Changes to a minibinder against a bacterial TerB family protein

The target is a putative conserved bacterial protein of the tellurite resistance protein B (TerB) family, possibly a single domain of it.

Target sequence: MIKFLEKLISKEAHSKDIDEQDLKVATAGLFIEMVYADFDVHPEEEKQLFKALHTLFNLSGTEVQQLIDEARETREERHDIWRFASVLKDHLSREQRLKILTNLWQIVYADGRIDKYEDALMRKITNLLGLDHSDMIETKLAVKNRFEE

Starting binder sequence: SAKLRIARQLIKIALQQGDKEEAREFMRDFGEDSGEEEVEKMIRFLERIDRELYEELRRLRERRRR

Predicted structure:
């Protein structure tokens, strides 16, 4: 975890040194920033975070907790959504990026509401992942319909 | 808390994209939606990130106290 964050902010010629574990960490970092601001956690958002990482990467509850603990110990300036999204845009397929966006909507919709800050951040994340406005709307609606049942 | 962290990320992203006016809008909205403790935390964050936004939010806080 810490090694990946150091790679991400390093200006050395190691930018091509991104492996599958680094992609898991970037995805987890993106989800953690949505859920664990200032150690206040909504239980349903945390549940969706664990579910999302298990679904995307087959991570156990223990592995997810280890990622969360590492991210919480990292300095604030190293928790940058822009940096995580950039790595994912550059190394994931469009289909994989759409799955990430869908899982992010599931996390923010966990309590059945989306406030204006969450909606604005989702728009920014969509753009940073190299996805367009229709992608954002389609994934949002798909998730919203599931929570209305 | 979660709103403070999200607002900080929105401001950072807007500044990195060169959209100073969007960053200012996020800052002003946060200032209107938040209590004094949260606003003080945002001011301390802005001091490290962007001097102009730091000064503007401090001025807005002082007007509300009057």
């Amino acid at each position: 975890m810490i090694k990946f964050l150091e790679k991400l902010i390093s200006k050395e010629a190691h930018s091509k040194d991104i492996d599958e574990q680094d992609l898991k960490v970037a995805t987890a970092g993106l989800f953690i920033e949505m859920v664990y601001a200032d150690f206040d956690v909504h239980p349903e958002e945390e549940k969706q975070l664990f579910k999302a990482l298990h679904t995307l990467f087959n991570l156990s509850g223990t592995e997810v907790q280890q990622l969360i603990d590492e991210a919480r110990e990292t300095r604030e300036e190293r928790h940058d959504i822009w940096r995580f999204a950039s790595v994912l845009k550059d190394h994931l397929s469009r289909e994989q990026r759409l799955k990430i966006l869908t899982n992010l909507w599931q996390i923010v919709y966990a309590d059945g509401r989306i406030d204006k800050y969450e909606d604005a951040l989702m728009r920014k994340i969509t753009n940073l992942l190299g996805l367009d406005h229709s992608d954002m709307i389609e994934t949002k609606l798909a998730v919203k319909n599931r929570f209305e049942e | 808390s979660a709103k403070l962290r999200i607002a900080r990320q929105l401001i950072k992203i807007a500044l990195q994209q060169g959209d100073k006016e969007e960053a200012r809008e996020f800052m002003r909205d946060f200032g209107e939606d938040s209590g004094e403790e949260e606003v003080e935390k945002m001011i301390r964050f802005l001091e490290r990130i962007d001097r102009e936004l730091y000064e503007e939010l401090r001025r807005l806080r002082e007007r509300r106290r009057r």

Nothing here has been measured in an assay: the structures and all effects on binding are a model's predictions.

1. Problem: With the starting binder as the template, what is the effect of glycine in place of Asp29 in helix 2 and tyrosine in place of Phe45 in helix 3? Solution: The pair is predicted to be harmful and is not kept. The backbone of Asp29 hydrogen-bonds to target Tyr117, which glycine only grazes, and binder Arg5 and Arg8 lose their salt bridges. Position 45 makes no lasting target contact in either form, so glycine loosening the helix is the likelier cause, though the changes are not separated.

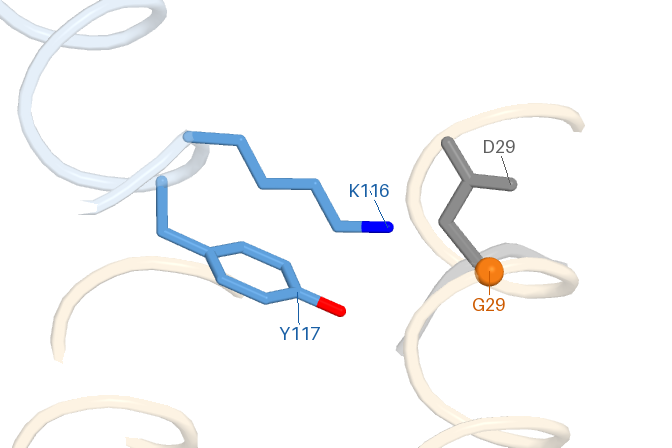
Glycine in place of Asp29 near target Lys116 and Tyr117, with the old residue in gray, the new in orange and the target's in blue. In every panel, a dashed line is a polar contact in that particular model; the text counts only contacts that most of the models share.

2. Problem: How does the binder fare with glycine in place of Glu22, in helix 2? Solution: This mutant is expected to be a weaker binder, so Glu22 stays. The glutamate forms a salt bridge with target Lys124, whereas glycine has no side chain to reach it. Losing that charge pair probably matters, and added flexibility in the helix may contribute.

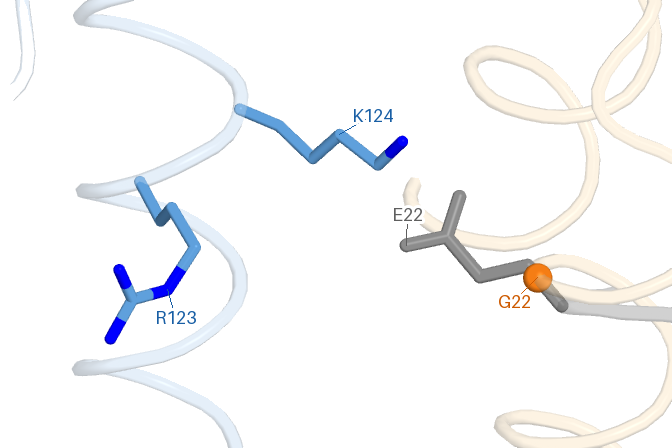
Glycine in place of Glu22, with target Arg123 and Lys124.

3. Problem: What comes of threonine in place of Phe26, also in helix 2? Solution: The change is predicted to be deleterious and is dropped. The phenylalanine ring rests against target Ala120, while threonine finds no steady contact. A short, partly polar side chain seems unable to span the gap to this small nonpolar residue.

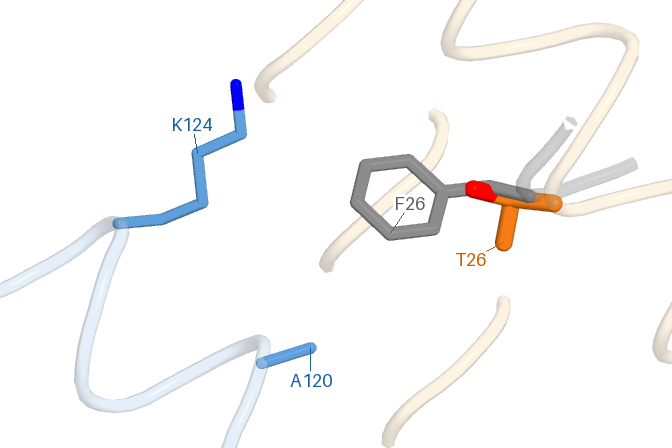
Threonine in place of Phe26, with target Ala120 and Lys124.

4. Problem: Does valine in place of Leu10, in helix 1, make a difference? Solution: It is predicted to be harmless, and the template keeps leucine. Leu10 lies against target Tyr117, Ala120 and Leu121, and the shorter valine lets go of Tyr117. Binder Phe26 and Phe30 now settle against that tyrosine, which may offset the loss.

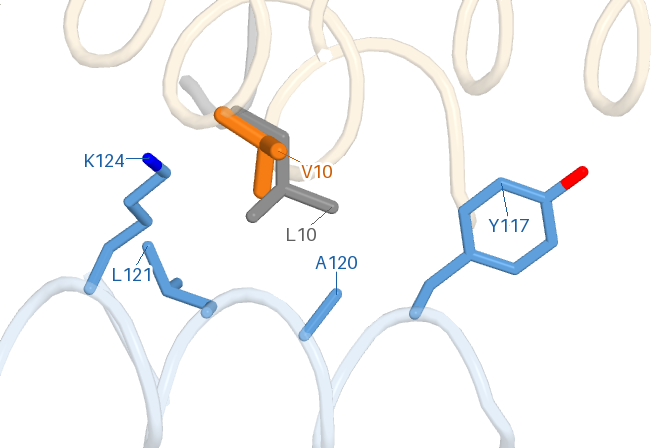
Valine in place of Leu10, among target Tyr117, Ala120, Leu121 and Lys124.

5. Problem: What happens with asparagine in place of Lys12, in helix 1? Solution: A weaker binder is expected, and lysine is retained. Its salt bridge with target Asp80 becomes a hydrogen bond from an uncharged amide. Binder Arg5 and Arg8 also lose their salt bridges to target Glu33 and Glu76, respectively. A long, positive side chain may help hold the helix against this acidic region.

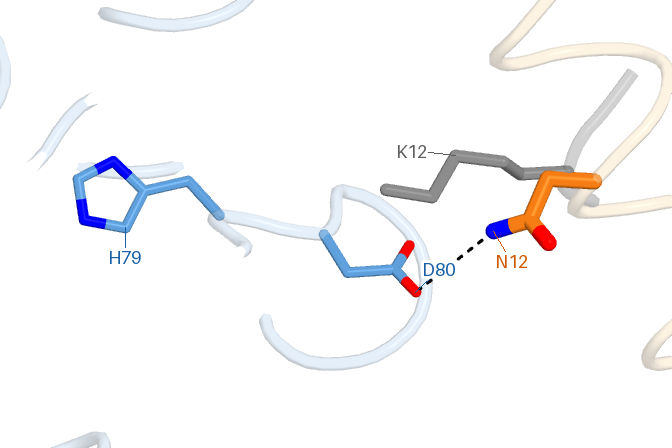
Asparagine in place of Lys12, with target His79 and Asp80.

6. Problem: What follows from glutamate in place of Gln9 in helix 1, together with lysine in place of Glu22 in helix 2? Solution: The pair is predicted to be very harmful and is discarded. The model cannot place this mutant on the target reliably, so only the old contacts offer clues. Gln9 hydrogen-bonds to target Glu33 and the backbone of target His79 and Ile81, while Glu22 pairs with target Lys124. Each change would bring like charges together, a plausible cause, but their shares of the damage are unknown.

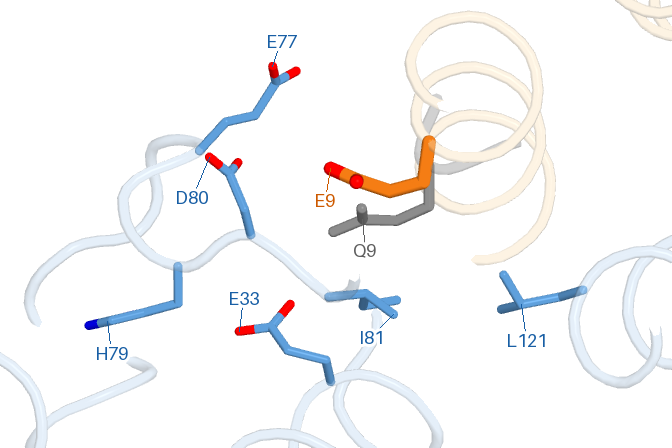
Glutamate in place of Gln9, with target residues including Glu33, His79 and Ile81.

7. Problem: How does histidine in place of Gln16, in helix 1, affect the design? Solution: It is predicted to be beneficial, and this mutant becomes the template. Both side chains lie against target Trp82, but with histidine present, binder Lys12 and Ile13 join in. The flat ring may suit the tryptophan and favor closer packing around it, apparently outweighing a lost hydrogen bond from binder Gln9 to the backbone of target Ile81.

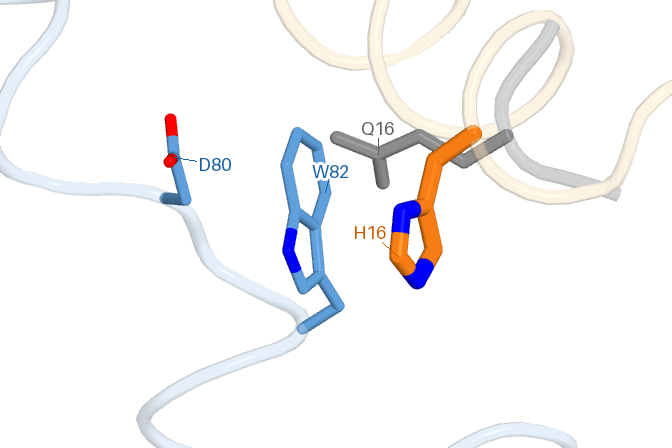
Histidine in place of Gln16, with target Asp80 and Trp82.

8. Problem: What is the result of leucine in place of Ala2 in helix 1 and alanine in place of Asp33 in helix 2? Solution: Together they are predicted to be neutral, leaving the template as it is. Alanine gives up Asp33's salt bridge with target Lys116 and its hydrogen bond and packing with target Tyr117. The binder shifts: position 2, which only brushed target Ala37 and Asp38, now leans on Tyr117, and binder Lys3 pairs with target Glu118. Gains may balance losses, so Asp33 cannot be assumed dispensable.

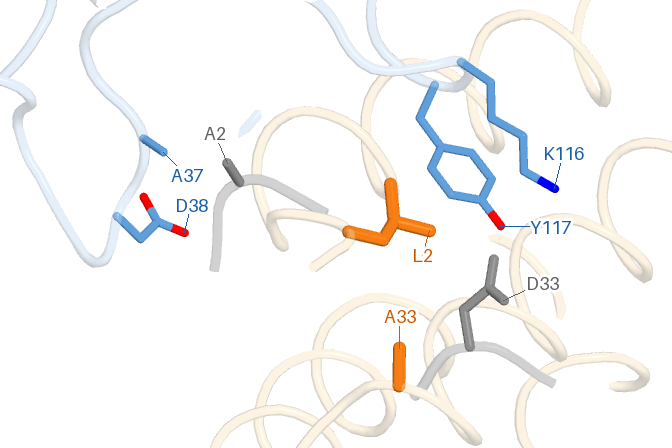
Alanine in place of Asp33 and leucine in place of Ala2, with target Ala37, Asp38, Lys116 and Tyr117.

9. Problem: What does isoleucine in place of His16 do in helix 1? Solution: The mutant is expected to be a weaker binder, so histidine remains. Isoleucine still meets target Trp82, but binder Lys12 and Ile13 no longer do. Since glutamate also lacks these neighboring contacts, the shape of histidine appears to count for more than hydrophobicity alone.

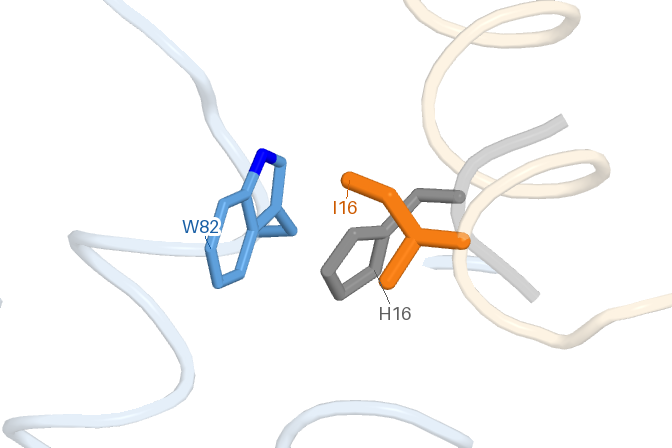
Isoleucine in place of His16, beside target Trp82.

10. Problem: How do aspartate in place of Glu22 and leucine in place of Phe30, both in helix 2, work out? Solution: They are predicted to be deleterious, and neither is adopted. Aspartate preserves the salt bridge with target Lys124, and leucine, like phenylalanine, only skims target Tyr117, so the direct contacts explain little. Elsewhere, packing is lost between binder Ile13 and target Trp82 and between binder Asp33 and Tyr117, suggesting a less snug fit.

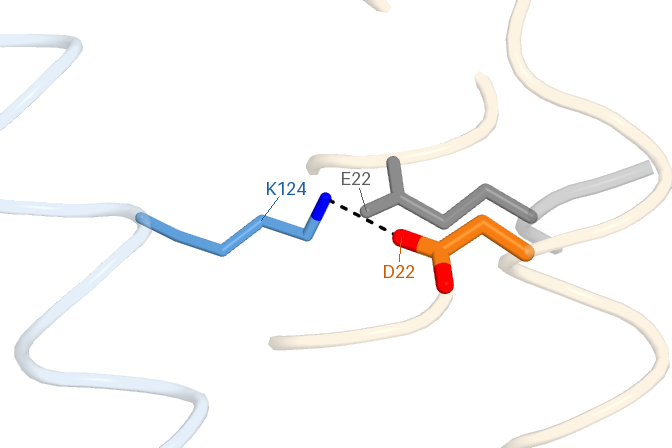
Aspartate in place of Glu22, beside target Lys124.

11. Problem: What happens with arginine in place of Lys3 and alanine in place of Ile6, both in helix 1? Solution: The pair is predicted to be helpful, and both changes enter the template. Arginine keeps lysine's packing against target Tyr117 and adds a salt bridge with target Asp115. Alanine, though smaller, touches target Tyr117, Glu118 and Leu121 just as isoleucine does. The gain could come from the new charge pair, from reduced crowding, or from both.

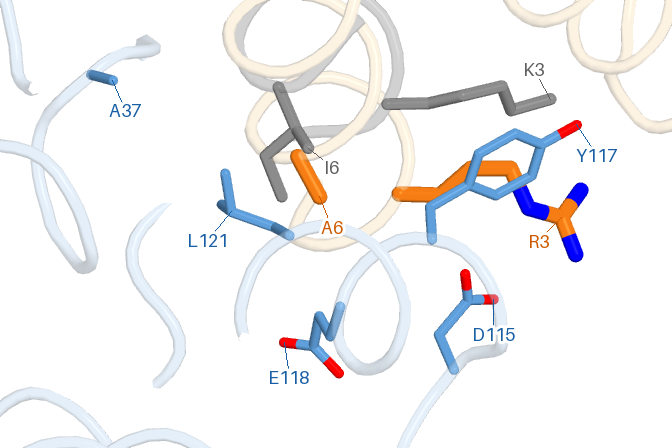
Alanine in place of Ile6 and arginine in place of Lys3, with target Ala37, Asp115, Tyr117, Glu118 and Leu121.

12. Problem: What is the effect of glutamate in place of Gln17 in helix 1 and aspartate in place of Glu36 in helix 3? Solution: The prediction is neutral, and the template stands. At position 17, a hydrogen bond to target Lys124 becomes a salt bridge, while position 36 has no lasting target contact either way. Binder Glu22 already pairs with that lysine, so more negative charge may add little.

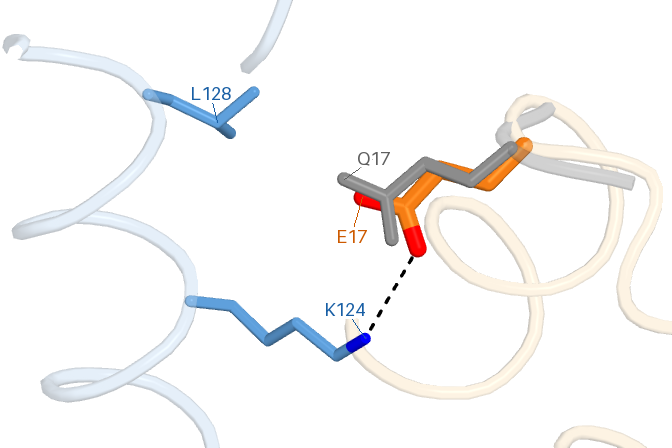
Glutamate in place of Gln17, with target Lys124 and Leu128.

13. Problem: How does the binder respond to methionine in place of Asp29 and arginine in place of Glu32, both in helix 2? Solution: These changes are predicted to be harmless, but are not carried forward. Methionine retains aspartate's packing and backbone hydrogen bond with target Tyr117, probably because neither requires a charged side chain. Neither residue at position 32 engages the target steadily.

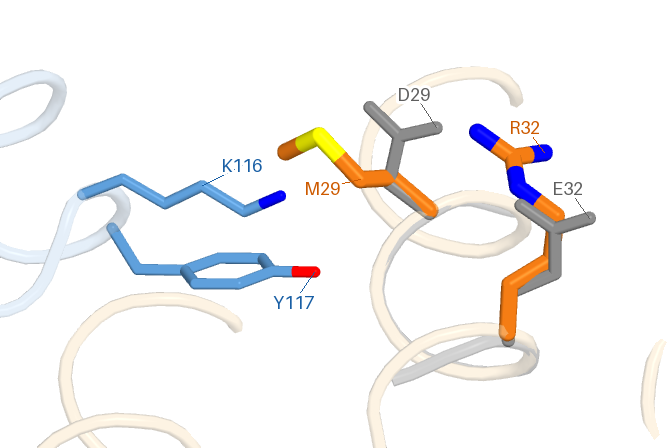
Methionine in place of Asp29 and arginine in place of Glu32, with target Lys116 and Tyr117.

14. Problem: What comes of lysine in place of Arg3 and methionine in place of Ile13, both in helix 1? Solution: A weaker binder is expected, and the template is unchanged. Lysine trades the salt bridge with target Asp115 for a backbone hydrogen bond. Methionine stays against target Lys124 but touches target Leu128 instead of Trp82. Binder Lys12 also leaves Trp82, and binder Gln17 loses its hydrogen bond to Lys124. Either change could be responsible.

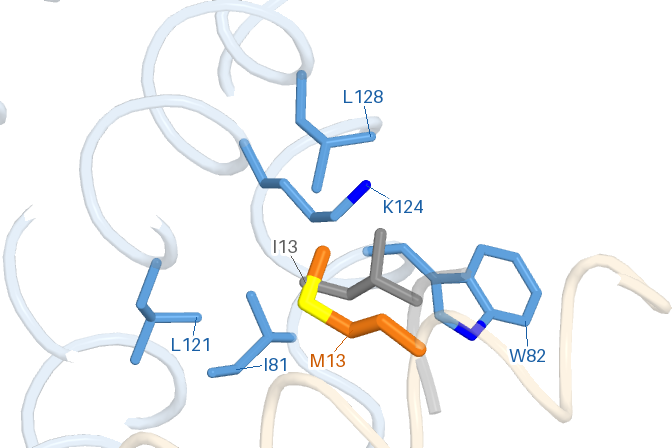
Methionine in place of Ile13, among target Ile81, Trp82, Leu121, Lys124 and Leu128.

15. Problem: What does methionine in place of Asp29 do on its own? Solution: It is predicted to be neutral, and aspartate stays. The backbone hydrogen bond and packing with target Tyr117 persist, and added contact with target Lys116 brings no evident benefit. Alongside the glycine mutant, this suggests that a well-supported helical backbone matters more here than charge.

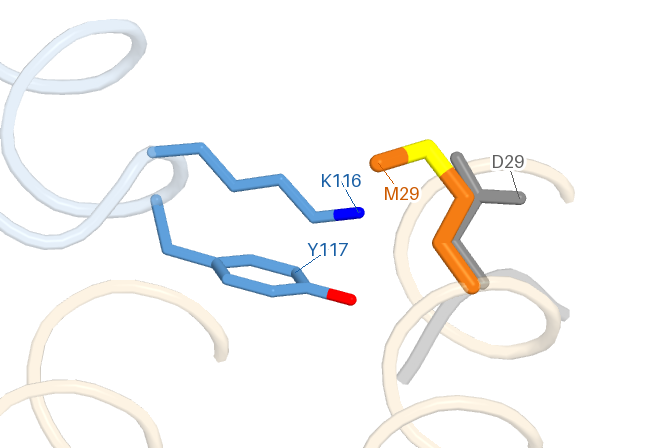
Methionine in place of Asp29, with target Lys116 and Tyr117.

16. Problem: Does valine in place of Ile49, in helix 3, make a difference? Solution: The mutant is expected to bind about as well as the template, which is retained. Neither side chain has a steady contact with the target. Binder Arg48 gains a salt bridge with target Asp38 while binder Ser1 loses a backbone hydrogen bond to target Asp40, indirect effects that may cancel.

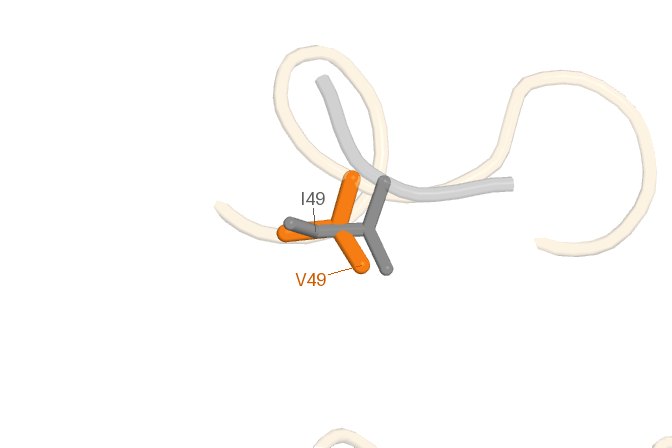
Valine in place of Ile49, with no target residue near enough to show.

17. Problem: What is the result of isoleucine in place of Ala7, in helix 1? Solution: The change is predicted to be harmful and is set aside. Both residues touch target Tyr117, but in the mutant, binder Arg3 loses its salt bridge with target Asp115 and binder Phe30 loses its backbone hydrogen bond to Tyr117. The bulky, branched side chain probably crowds the tyrosine and disturbs its neighbors.

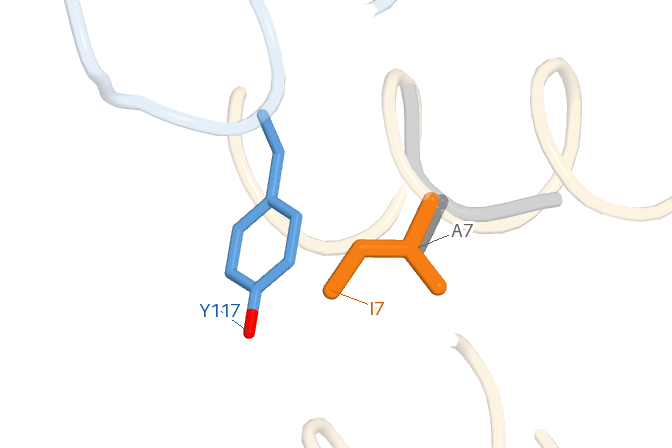
Isoleucine in place of Ala7, beside target Tyr117.

18. Problem: How does the design fare with tryptophan in place of Phe26, in helix 2? Solution: This is predicted to be harmless, and phenylalanine remains. In this template Phe26 only grazes target Tyr117, whereas tryptophan rests against both it and target Ala120. Binder Asp29 gains polar links to target Lys116 and Tyr117, but binder Asp33 loses its hydrogen bond to the tyrosine. Given the threonine result, an aromatic ring seems to suit the position, with no net gain from enlarging it.

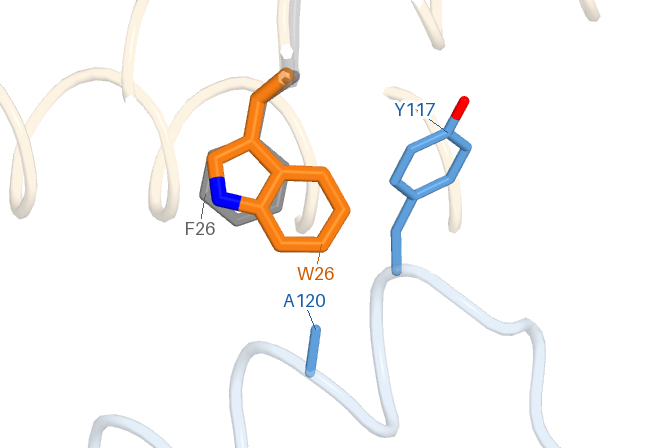
Tryptophan in place of Phe26, with target Tyr117 and Ala120.

19. Problem: What does glutamate in place of Gln17 do on its own? Solution: It is predicted to be neutral, so glutamine is kept. The hydrogen bond to target Lys124 again becomes a salt bridge, and binder Arg48 pairs with target Glu77. The cost of drawing charges out of water, and of sharing the lysine with binder Glu22, may offset the attraction.

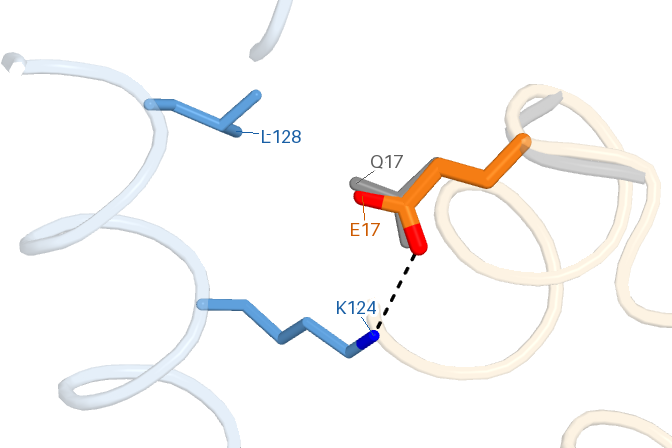
Glutamate in place of Gln17, near target Lys124 and Leu128.

The best design is mutant 11, which is expected to be a far stronger binder than the starting design. It carries arginine in place of Lys3, alanine in place of Ile6 and histidine in place of Gln16, and its interface is modelled with confidence.

Final binder sequence: SARLRAARQLIKIALHQGDKEEAREFMRDFGEDSGEEEVEKMIRFLERIDRELYEELRRLRERRRR

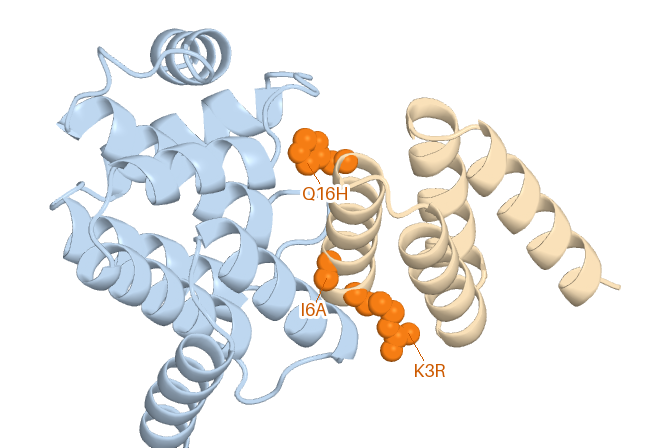
The whole final complex, with the target in pale blue, the binder in pale orange and the side chains that differ from the start as orange spheres.

The predictions favor a binder whose helices 1 and 2 fit around target Tyr117, with helix 1 also covering target Trp82. Near the tyrosine they favor a small residue at binder position 7, alanine at 6 together with arginine at 3, leucine or valine at 10, and an aromatic ring at 26. At the tryptophan they favor histidine at 16, supported by binder Lys12 and Ile13.

Around these patches, the favored design matches charges: binder Arg3 with target Asp115, binder Lys12 with target Asp80, binder Glu22 with target Lys124, binder Asp33 with target Lys116, and binder Arg5 with target Glu45 and Glu118. Binder Gln9 offers an uncharged amide to target Glu33. Position 17 accepts glutamine or glutamate, and position 29 aspartate or methionine.

The predictions argue against isoleucine at 7 or 16, asparagine at 12, glycine at 22 and threonine at 26. On the less direct evidence of paired changes, they also discourage glycine at 29 and, especially, placing like charges opposite target Glu33 and Lys124.